# Fitting a Nanobody to the Face of a PAS Domain

## The target and its site

The target is a PAS domain-containing protein from the bacterium *Allisonella*, and the sequence used here may be only one domain of it. PAS domains are widespread sensory and signalling modules.

Target sequence: MPAALVICEANYQGRILFANQDAEQLYGCKDTSSPWMGKRWVDMIAPEEIPRVLAAIKTYRNRHGTKDMNGEYPGPRRPISLHLIKADGSRRKVNTLGRIVYNQHYGKIMFVLMFES

The binder is a nanobody, a single antibody domain that reaches its target mainly through three loops, CDR1, CDR2 and CDR3. Both chains are numbered sequentially from their first residue.

Starting binder sequence: QVQLVESGGGVVQAGGSLRLSCAASGSISNIVRIAWYRQAPGNVRRLVAAILIGLGELNYEDSVRGRFTISRDNAENTVSLQMNSLKPEDTAIYYCNVELANPRRFTLIESWGQGTQVTVSS

Structure prediction before any mutation:
């Protein structure tokens, strides 16, 4: 099952480092340059939802991004529902599942899977 | 998973130019980063240049900045390294490297090319 993937720096003002084609389709970009260029992850979601999303990921942000004793990367165990702000300004409801992972080139990054219900 | 084929290496006089190419095939949709590394005899493999696919951000080793240019051709799924003003110190095996999100979605894995020799004579 294809899934929309976004990778961003694991911090409050984290830049979006990568978005695959499925994620670009959720954003509503048809065939132009990457719609994620220069954006932070907080810029891509409904502003009134940012405090809730930050609260949900706050406890994981300062971890090392390595697996715990149960083999799990840091992150919420259940999907977080939120609204993306699409390229045309309209909103799209998605579920997200994020995990913090250490990468040797970029430090702590967050993998975010997005899917519609 | 991903197959990488490098080309463009060879022997060149100091001050000359070469263009290396890396063609990627297979499951390429989740390539996050493409890079060139090099390994001189008796030394460890070192980063030369990298491109972060999503942002297009470029990183260069200080010694090649201004002389080498990494670029991507999305239509051909190739990444090139244009090497100008070559010096004998650039002599090395050059490797193409990709990082991809693996099928399990929460890790990056690396894939490496076979390497191509670049020799710069004085």
């Amino acid at each position: 099952m294809p899934a929309a993937l976004v990778i961003c720096e694991a911090n409050y003002q984290g830049r979006i480092l990568f978005a695959n084609q499925d994620a670009e389709q959720l954003y509503g970009c048809k065939d132009t340059s990457s719609p994620w260029m220069g954006k932070r992850w907080v810029d891509m979601i409904a502003p009134e939802e940012i405090p809730r999303v930050l609260a949900a990921i706050k406890t994981y942000r300062n971890r090392h991004g390595t697996k715990d004793m149960n083999g799990e990367y840091p992150g919420p165990r259940r999907p977080i529902s939120l609204h993306l702000i699409k390229a045309d300004g309209s909103r799209r409801k998605v579920n997200t599942l994020g995990r913090i992972v250490y990468n040797q080139h970029y430090g702590k990054i967050m993998f975010v899977l997005m899917f519609e219900s | 998973q991903v197959q990488l084929v490098e080309s463009g290496g060879g022997v060149v006089q100091a001050g000359g130019s070469l263009r290396l190419s890396c063609a990627a095939s297979g499951s390429i949709s989740n390539i996050v980063r493409i890079a060139w590394y090099r390994q001189a005899p008796g030394n460890v493999r070192r980063l030369v240049a990298a491109i972060l696919i999503g942002l297009g951000e470029l990183n260069y080793e200080d010694s090649v900045r201004g002389r080498f240019t990494i670029s991507r051709d999305n239509a051909e799924n190739t990444v090139s390294l244009q090497m100008n003003s070559l010096k004998p110190e650039d002599t090395a095996i050059y490797y193409c490297n990709v990082e991809l999100a693996n099928p399990r979605r929460f890790t990056l894995i690396e894939s490496w090319g076979q390497g191509t020799q670049v020799t710069v004579s004085s």

Every structure and every outcome described here is a computational prediction; no assay has tested any of them.

The site is mostly β-strand and largely nonpolar. Target residues Leu5, Ile7, Leu17, Phe18, Ile109, Phe111 and Leu113 offer greasy surface, and Tyr106 adds an aromatic ring. Polar and charged groups lie among them: Arg15, Asn20, Arg99, Asn103 and His105. Loop residues Trp36 and Pro76 add further surface for packing.

In the starting design, CDR1 and CDR2 cover Phe18, Leu17 and Tyr106, while CDR3 places Phe106 and Leu108 against Phe111 and its neighbours. Binder Glu57 forms a salt bridge with target Arg15. Each design below changes the running best, the strongest predicted binder so far.

## CDR1 beside Phe18

The first substitution is Val32Phe, in CDR1. In the starting design, Val32 packs on target Phe18 and nothing else. The complex between the target and the Val32Phe variant is predicted to bind more tightly than the starting design, so Phe32 is carried forward. The new ring packs on Ile7, Leu17, Phe18 and Tyr106, although Glu99 in CDR3 loses its hydrogen bond to His105. A larger aromatic side chain probably suits this nonpolar patch because it covers more of it.

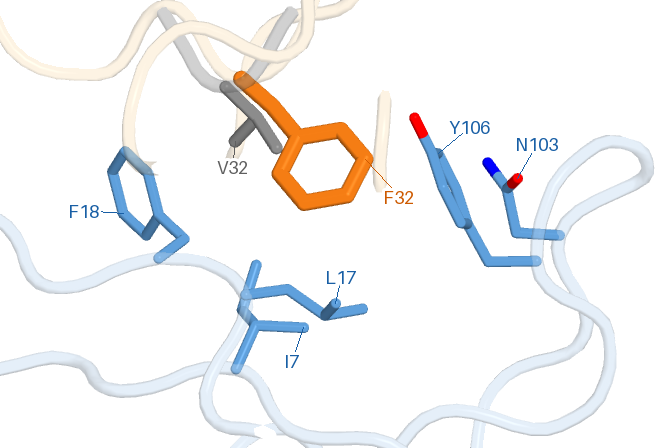
Close-up of Val32Phe with target residues Ile7, Leu17, Phe18, Asn103 and Tyr106; the old side chain is gray, the new one orange and the target's residues blue. In every panel, a dashed line is a polar contact in that particular model; the text counts only contacts that most of the models share.

The next design combines Ser29Ile, Phe32Leu and Leu52Arg. Ser29 makes only slight contact with target Phe18 and Asn20, Phe32 covers the patch just described, and CDR2 residue Leu52 packs on Leu17 and Tyr106. This complex is predicted to bind far less tightly than the running best, which stays unchanged. Leu32 keeps only Ile7 and Phe18, Ile29 finds no lasting partner, and Arg33 loses its contacts with His105. Arg52 still packs on Tyr106 but sits near target Arg15, where like charges may repel. The three changes came together, so the loss cannot be assigned to one of them.

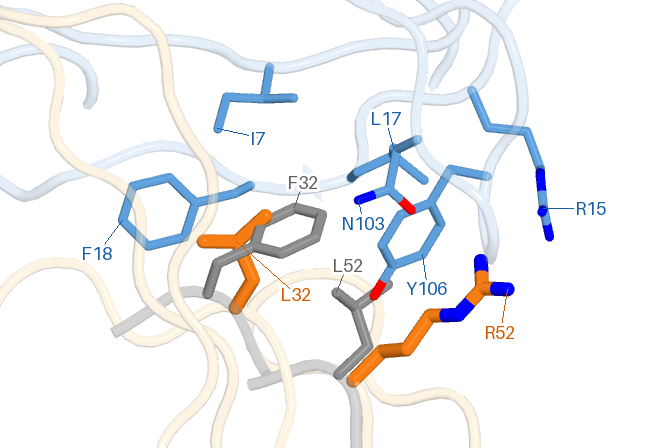
Close-up of Phe32Leu and Leu52Arg, with target residues Ile7, Arg15, Leu17, Phe18, Asn103 and Tyr106.

## CDR3 and CDR1 across the sheet

Phe106Asp changes a CDR3 residue that packs on target Pro76, Arg99, Phe111 and Leu113. The likely effect, by prediction, is that binding gets much weaker, and Phe106 is retained. Asp106 touches only Arg99, and Asn30 loses its hydrogen bond to Asn20. A small, charged side chain is probably a poor replacement for an aromatic ring among nonpolar residues, even with an arginine of opposite charge nearby.

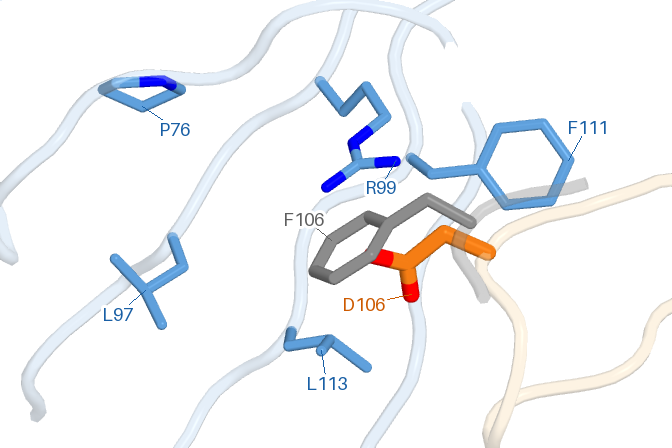
Close-up of Phe106Asp with target residues Pro76, Leu97, Arg99, Phe111 and Leu113.

Phe32Asn returns to the CDR1 position that now packs on Ile7, Leu17, Phe18 and Tyr106. The substitution is expected to lower affinity for the target severely, so the running best keeps Phe32. The model cannot place the variant reliably, which leaves no new contacts to interpret. Asparagine is smaller and polar, and it probably cannot replace the nonpolar cover that phenylalanine gives.

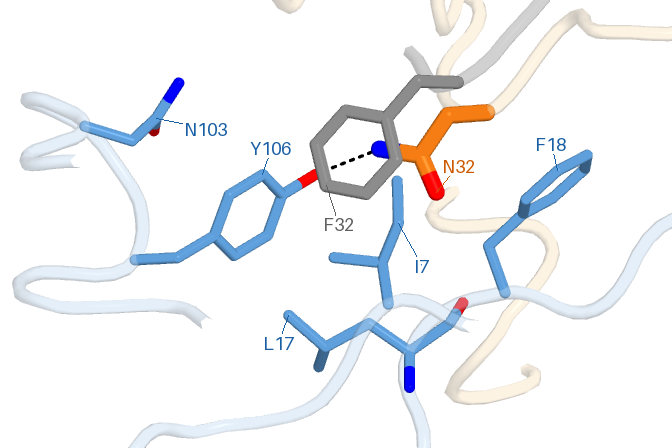
Close-up of Phe32Asn with target residues Ile7, Leu17, Phe18, Asn103 and Tyr106.

Next door, Arg33Pro replaces a CDR1 residue that both packs on target His105 and hydrogen-bonds to it. Model output for Arg33Pro is strongly impaired binding to the target, and Arg33 stays. Again the predicted placement is too uncertain to read contacts from. Proline removes the long, charged side chain and also restricts the backbone; the second effect may disturb the loop as a whole.

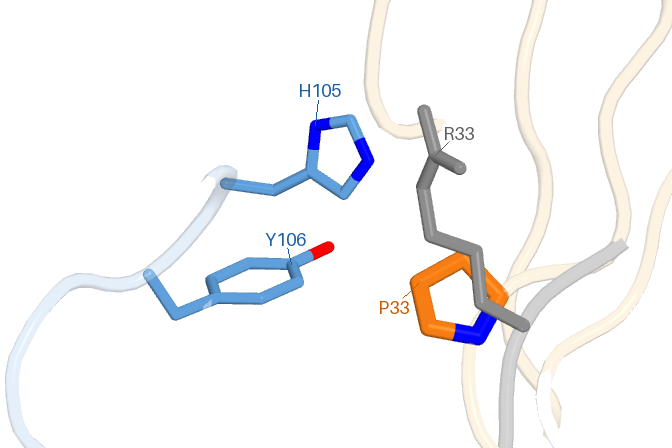
Close-up of Arg33Pro, laid onto the earlier design's pose, with target residues His105 and Tyr106.

Ala101His enlarges a small CDR3 side chain that lies close to target Leu5, Ile7, Phe18 and Phe111 but makes only light contact with them. In this binder, Ala101His is predicted to reduce binding by a wide margin, and Ala101 is kept. His101 packs on all four residues, and Glu110 gains a hydrogen bond to Gln104. Elsewhere, Asn30 loses its hydrogen bond to Asn20, Pro103 its packing on Ala3, and Phe106 its packing on Pro76. The added bulk perhaps costs more in these neighbouring contacts than it earns locally.

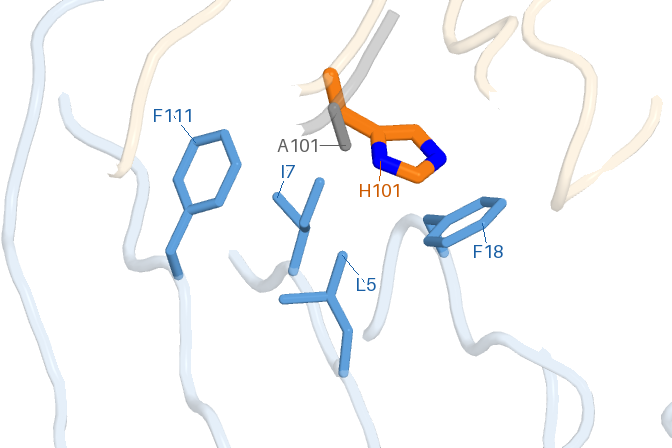
Close-up of Ala101His with target residues Leu5, Ile7, Phe18 and Phe111.

Asn30Ile, in CDR1, replaces a side chain that hydrogen-bonds to target Asn20. It is worth a look, because it is predicted not to move binding to the target appreciably; the running best is unchanged. Ile30 packs on Phe18 instead, while Pro103 in CDR3 loses its packing on Ala3 and Leu5. Nonpolar contact with Phe18 may compensate for the lost hydrogen bond.

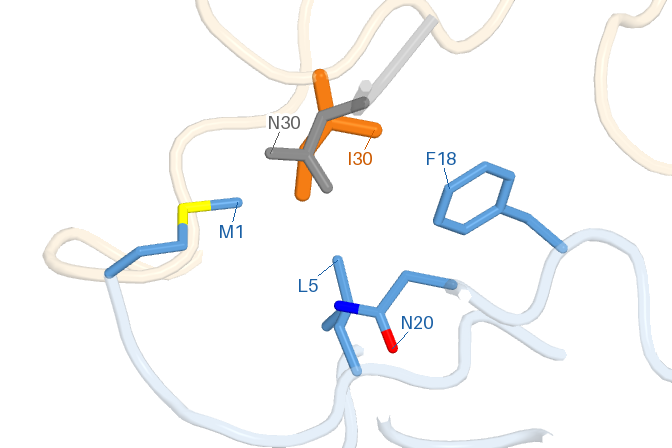
Close-up of Asn30Ile with target residues Met1, Leu5, Phe18 and Asn20.

## CDR2 near Trp36, and the polar rim

Leu55His alters a CDR2 residue that packs on target Leu17 and Trp36. The complex between the target and the Leu55His variant is predicted to bind about as tightly as the running best, which still carries Leu55. His55 keeps Leu17 but not Trp36, and Phe106 loses Pro76. The histidine ring can still pack against a nonpolar neighbour, which may be why so little changes.

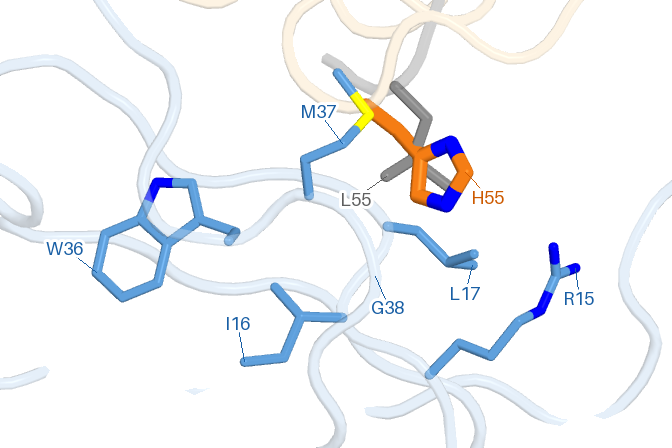
Close-up of Leu55His with target residues Arg15, Ile16, Leu17, Trp36, Met37 and Gly38.

Gly54Glu adds a side chain where the CDR2 glycine only grazes target Leu17, Trp36 and Met37. The likely effect is that binding gets weaker, according to the prediction, and Gly54 remains. Glu54 does make contacts, packing on Phe18 and Trp36 and hydrogen-bonding to Trp36. However, it lies near target Glu24, Leu52 loses its packing on Leu17 and Tyr106, and Arg33 loses its hydrogen bond to His105. Repulsion between the two negative charges is a plausible contributor.

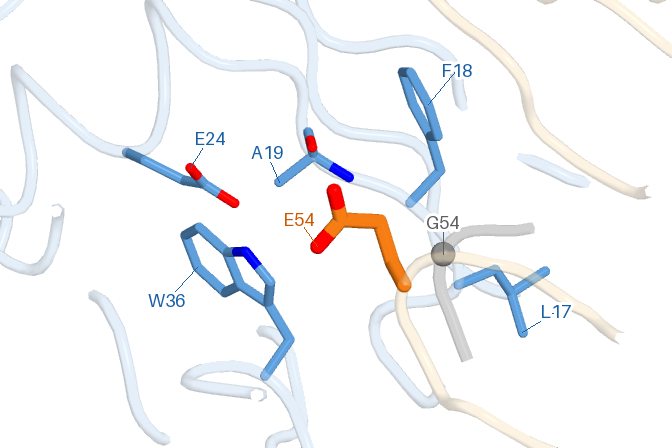
Close-up of Gly54Glu with target residues Leu17, Phe18, Ala19, Glu24 and Trp36.

Glu99Ser, in CDR3, replaces a side chain that hydrogen-bonds to target Asn103 in the running best. The substitution is expected to leave affinity for the target roughly intact, and Glu99 is retained. Ser99 is shorter and makes no lasting contact. The hydrogen bond from Glu99 therefore seems to contribute little to the predicted outcome.

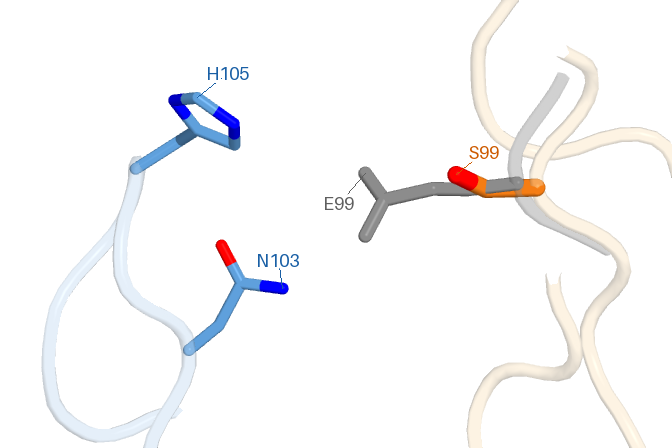
Close-up of Glu99Ser with target residues Asn103 and His105.

Asn30Pro again removes the CDR1 side chain that hydrogen-bonds to target Asn20. Model output for Asn30Pro is impaired binding to the target, and Asn30 stays. Pro30 packs on Phe18, as Ile30 does, and Tyr37 gains a hydrogen bond to His105, but Pro103 loses Ala3 and Phe106 loses Pro76. Since isoleucine is tolerated here, proline's restriction of the backbone is a likelier cause than the missing hydrogen bond.

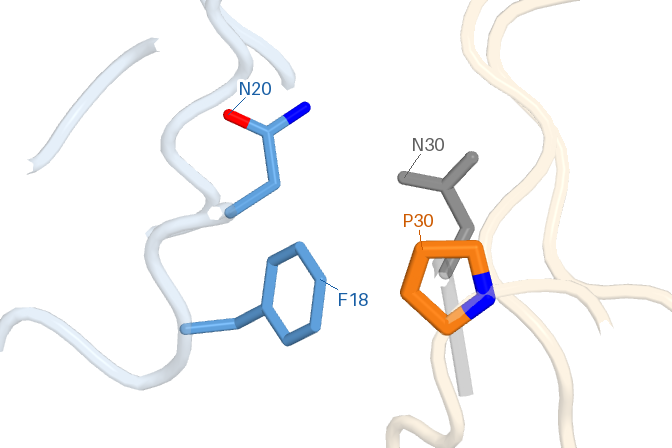
Close-up of Asn30Pro with target residues Phe18 and Asn20.

## The His105 corner and the Arg99 edge

Arg33Ser shortens the CDR1 side chain that packs on target His105 and hydrogen-bonds to it. In this binder, Arg33Ser is predicted to boost binding, and the running best now carries Ser33 alongside Phe32. Ser33 hardly reaches His105. Leu47 packs there instead, Tyr37 hydrogen-bonds to Gln104, and Asn30 exchanges its hydrogen bond to Asn20 for packing on Phe18. Leu52 loses Leu17, and Pro103 loses Ala3. With gains and losses so mixed, the contacts do not clearly explain the improvement.

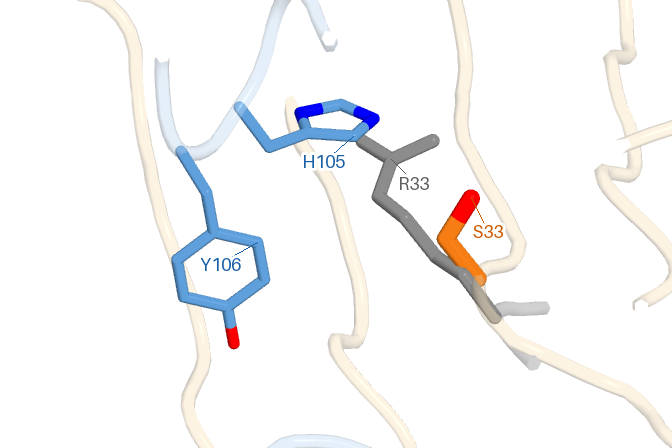
Close-up of Arg33Ser with target residues His105 and Tyr106.

Thr107Glu changes a CDR3 residue that only skims target Arg99 and Phe111. It is worth a look, because it is predicted to impair binding to the target severely; Thr107 is kept. Glu107 forms a salt bridge with Lys67, but the neighbouring Phe106 loses its packing on Pro76 and Gly98. The new charge pair may not repay that lost nonpolar contact.

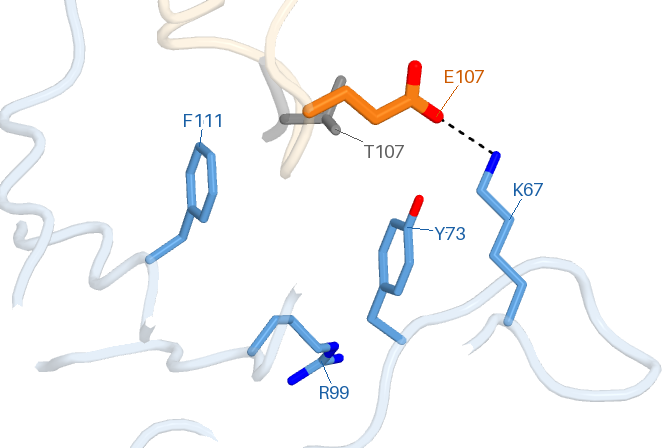
Close-up of Thr107Glu with target residues Lys67, Tyr73, Arg99 and Phe111.

## The Trp36 side and the Phe111 side

The next design joins Ala35Thr, Leu55Gln and Glu99Ser. Ala35 lies lightly against target His105, Leu55 packs on Arg15 and Leu17, and Glu99 hydrogen-bonds to Asn103. This complex is predicted to bind less tightly than the running best, which is unchanged. Thr35 and Ser99 make no stable contact, and Gln55 brushes several residues without packing firmly on any. Asn30 also loses Phe18, Leu52 loses His105, and Glu57 loses a hydrogen bond to Tyr106, while Tyr37 gains one to His105. Glu99Ser alone was close to neutral in the earlier Arg33 background, so the other two changes, or the combination, are likelier sources of the loss. A polar side chain in place of Leu55 may contribute.

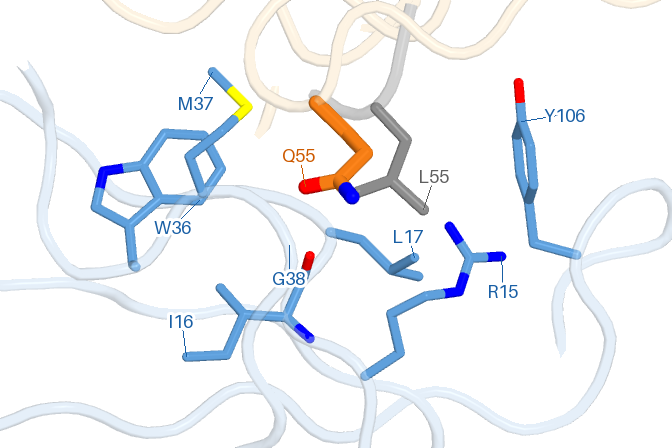
Close-up of Leu55Gln with target residues Arg15, Ile16, Leu17, Trp36, Met37, Gly38 and Tyr106.

Gly54Gln gives the CDR2 glycine, which barely meets target Leu17 and Met37, a long but uncharged side chain. The likely effect is that binding gets neither clearly stronger nor clearly weaker, by prediction, and Gly54 remains in the running best. Gln54 packs on Phe18 and Trp36 and hydrogen-bonds to the backbone of Ala19, and Leu52 gains Leu17. Against this, Asn30 loses Phe18, Leu52 loses His105, and Leu55 loses Arg15. The gains and losses may roughly cancel.

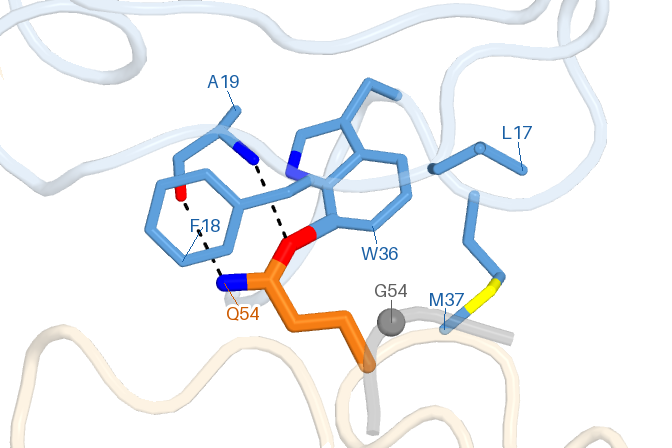
Close-up of Gly54Gln with target residues Leu17, Phe18, Ala19, Trp36 and Met37.

Gly54Ser, Thr107Pro and Leu108Tyr are now made together. Gly54 and Thr107 have only marginal contacts, the latter with target Arg99 and Phe111, whereas Leu108 packs on Phe111. The set is expected to lower affinity for the target greatly, so none of it is carried forward. The model offers no dependable placement for the new side chains. Proline's constraint on the CDR3 backbone may matter, but no single substitution can be blamed.

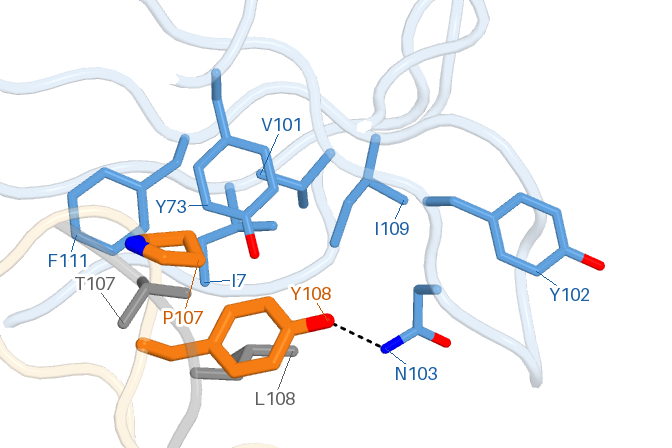
Close-up of Leu108Tyr and Thr107Pro, with target residues Ile7, Tyr73, Val101, Tyr102, Asn103, Ile109 and Phe111.

Phe106Trp exchanges one aromatic residue for another. Phe106 packs on target Pro76, Leu97, Gly98, Arg99, Phe111 and Leu113, and its backbone hydrogen-bonds to Arg99. Model output for Phe106Trp is essentially unaltered binding to the target, and Phe106 stays. Trp106 reproduces every one of those contacts, including the one made by the backbone. A large aromatic ring of either kind appears to serve here.

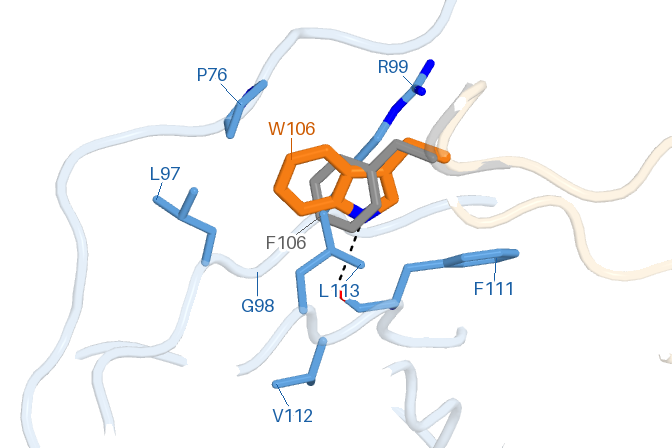
Close-up of Phe106Trp with target residues Pro76, Leu97, Gly98, Arg99, Phe111, Val112 and Leu113.

Another design combines Leu55Asn, Phe106Lys and Leu108Pro. It alters the CDR2 leucine on Arg15 and Leu17, the CDR3 phenylalanine just described, and the leucine on Phe111. In this binder, the three together are predicted to reduce binding drastically, and the running best is untouched. None of the new side chains has a trustworthy predicted position. Three nonpolar contacts are disrupted at once, and Lys106 would also bring positive charge near Arg99; the individual costs remain unknown.

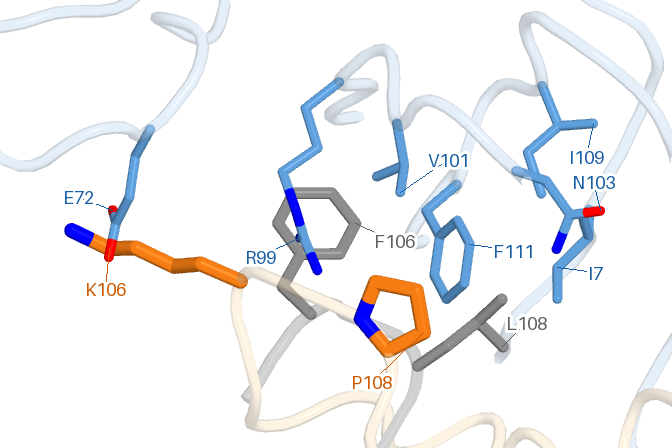
Close-up of Phe106Lys and Leu108Pro, with target residues Ile7, Glu72, Arg99, Val101, Asn103, Ile109 and Phe111.

## Three loops together

This design combines Ser33Arg, Gly54Gln and Pro103Ile, one substitution in each CDR. Ser33 scarcely touches target His105, Gly54 is close to Leu17 and Met37, and Pro103 packs on Leu5. The combination is worth a look, because it is predicted to improve binding to the target, and all three substitutions enter the running best. Arg33 again packs on His105 and hydrogen-bonds to it. Gln54 packs on Phe18 and Trp36 and hydrogen-bonds to the backbone of Ala19, while Ile103 packs on Ala3 as well as Leu5. Leu55 gains Trp36 and Leu108 gains Ile109, but Tyr37 loses its hydrogen bond to Gln104, and Leu47 and Leu52 lose His105. Gly54Gln alone was about neutral in this same background, so the gain probably needs Arg33, Ile103 or the combination; which one is unresolved.

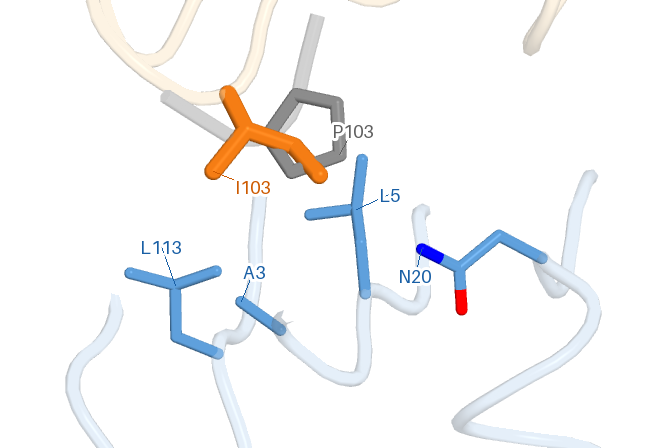
Close-up of Pro103Ile with target residues Ala3, Leu5, Asn20 and Leu113.

## The complete interface

That three-loop design is the overall best, and it is predicted to bind far more tightly than the starting design. It differs from the start at three positions: Phe32, Gln54 and Ile103. Arg33 is the original residue, restored.

Final binder sequence: QVQLVESGGGVVQAGGSLRLSCAASGSISNIFRIAWYRQAPGNVRRLVAAILIQLGELNYEDSVRGRFTISRDNAENTVSLQMNSLKPEDTAIYYCNVELANIRRFTLIESWGQGTQVTVSS

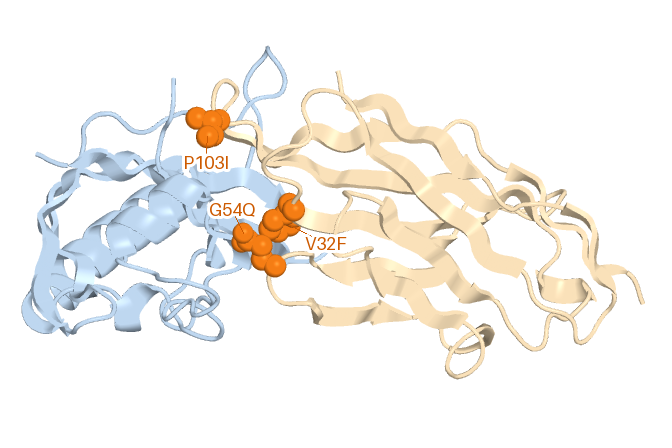
The whole final complex, with the target in pale blue, the binder in pale orange, and the side chains that differ from the start shown as orange spheres.

## What this target wants from a binder

The predictions favor a binder with two well-filled nonpolar contacts, joined by loops that keep their shape. At position 32, phenylalanine covers target Ile7, Leu17, Phe18 and Tyr106. Valine covers less and is predicted to be weaker, asparagine fares much worse, and leucine appears only in a poor combination. At position 106, a large aromatic is favored against Pro76, Arg99, Phe111 and Leu113: phenylalanine and tryptophan are about equal, aspartate is strongly disfavored, and lysine was seen only within a failing set.

Around these anchors, leucines at 52, 55 and 108 supply further nonpolar contact. Histidine is tolerated at 55; the other replacements at these three positions were tested only in combinations, all predicted to be weaker. Position 101 seems to need a small residue, since histidine is costly despite its extra contacts. Isoleucine at 103 is promising against Ala3 and Leu5, but its effect has not been isolated.

Polar contacts look more negotiable. Asparagine or isoleucine serves at 30, and serine can replace Glu99 with little predicted change. Position 33 accepts arginine or serine, depending on its surroundings. At 54, neutral glutamine is acceptable where glutamate is not. Glu57 keeps its salt bridge with Arg15 in the final model, though no substitution tests its value.

The predictions advise against charge in the Phe106 region, including glutamate at 107, and against negative charge near Glu24. They also disfavor proline at 30 and, more strongly, at 33. Above all, a new contact is no guarantee of a gain: several substitutions add one locally and are still predicted to weaken the complex.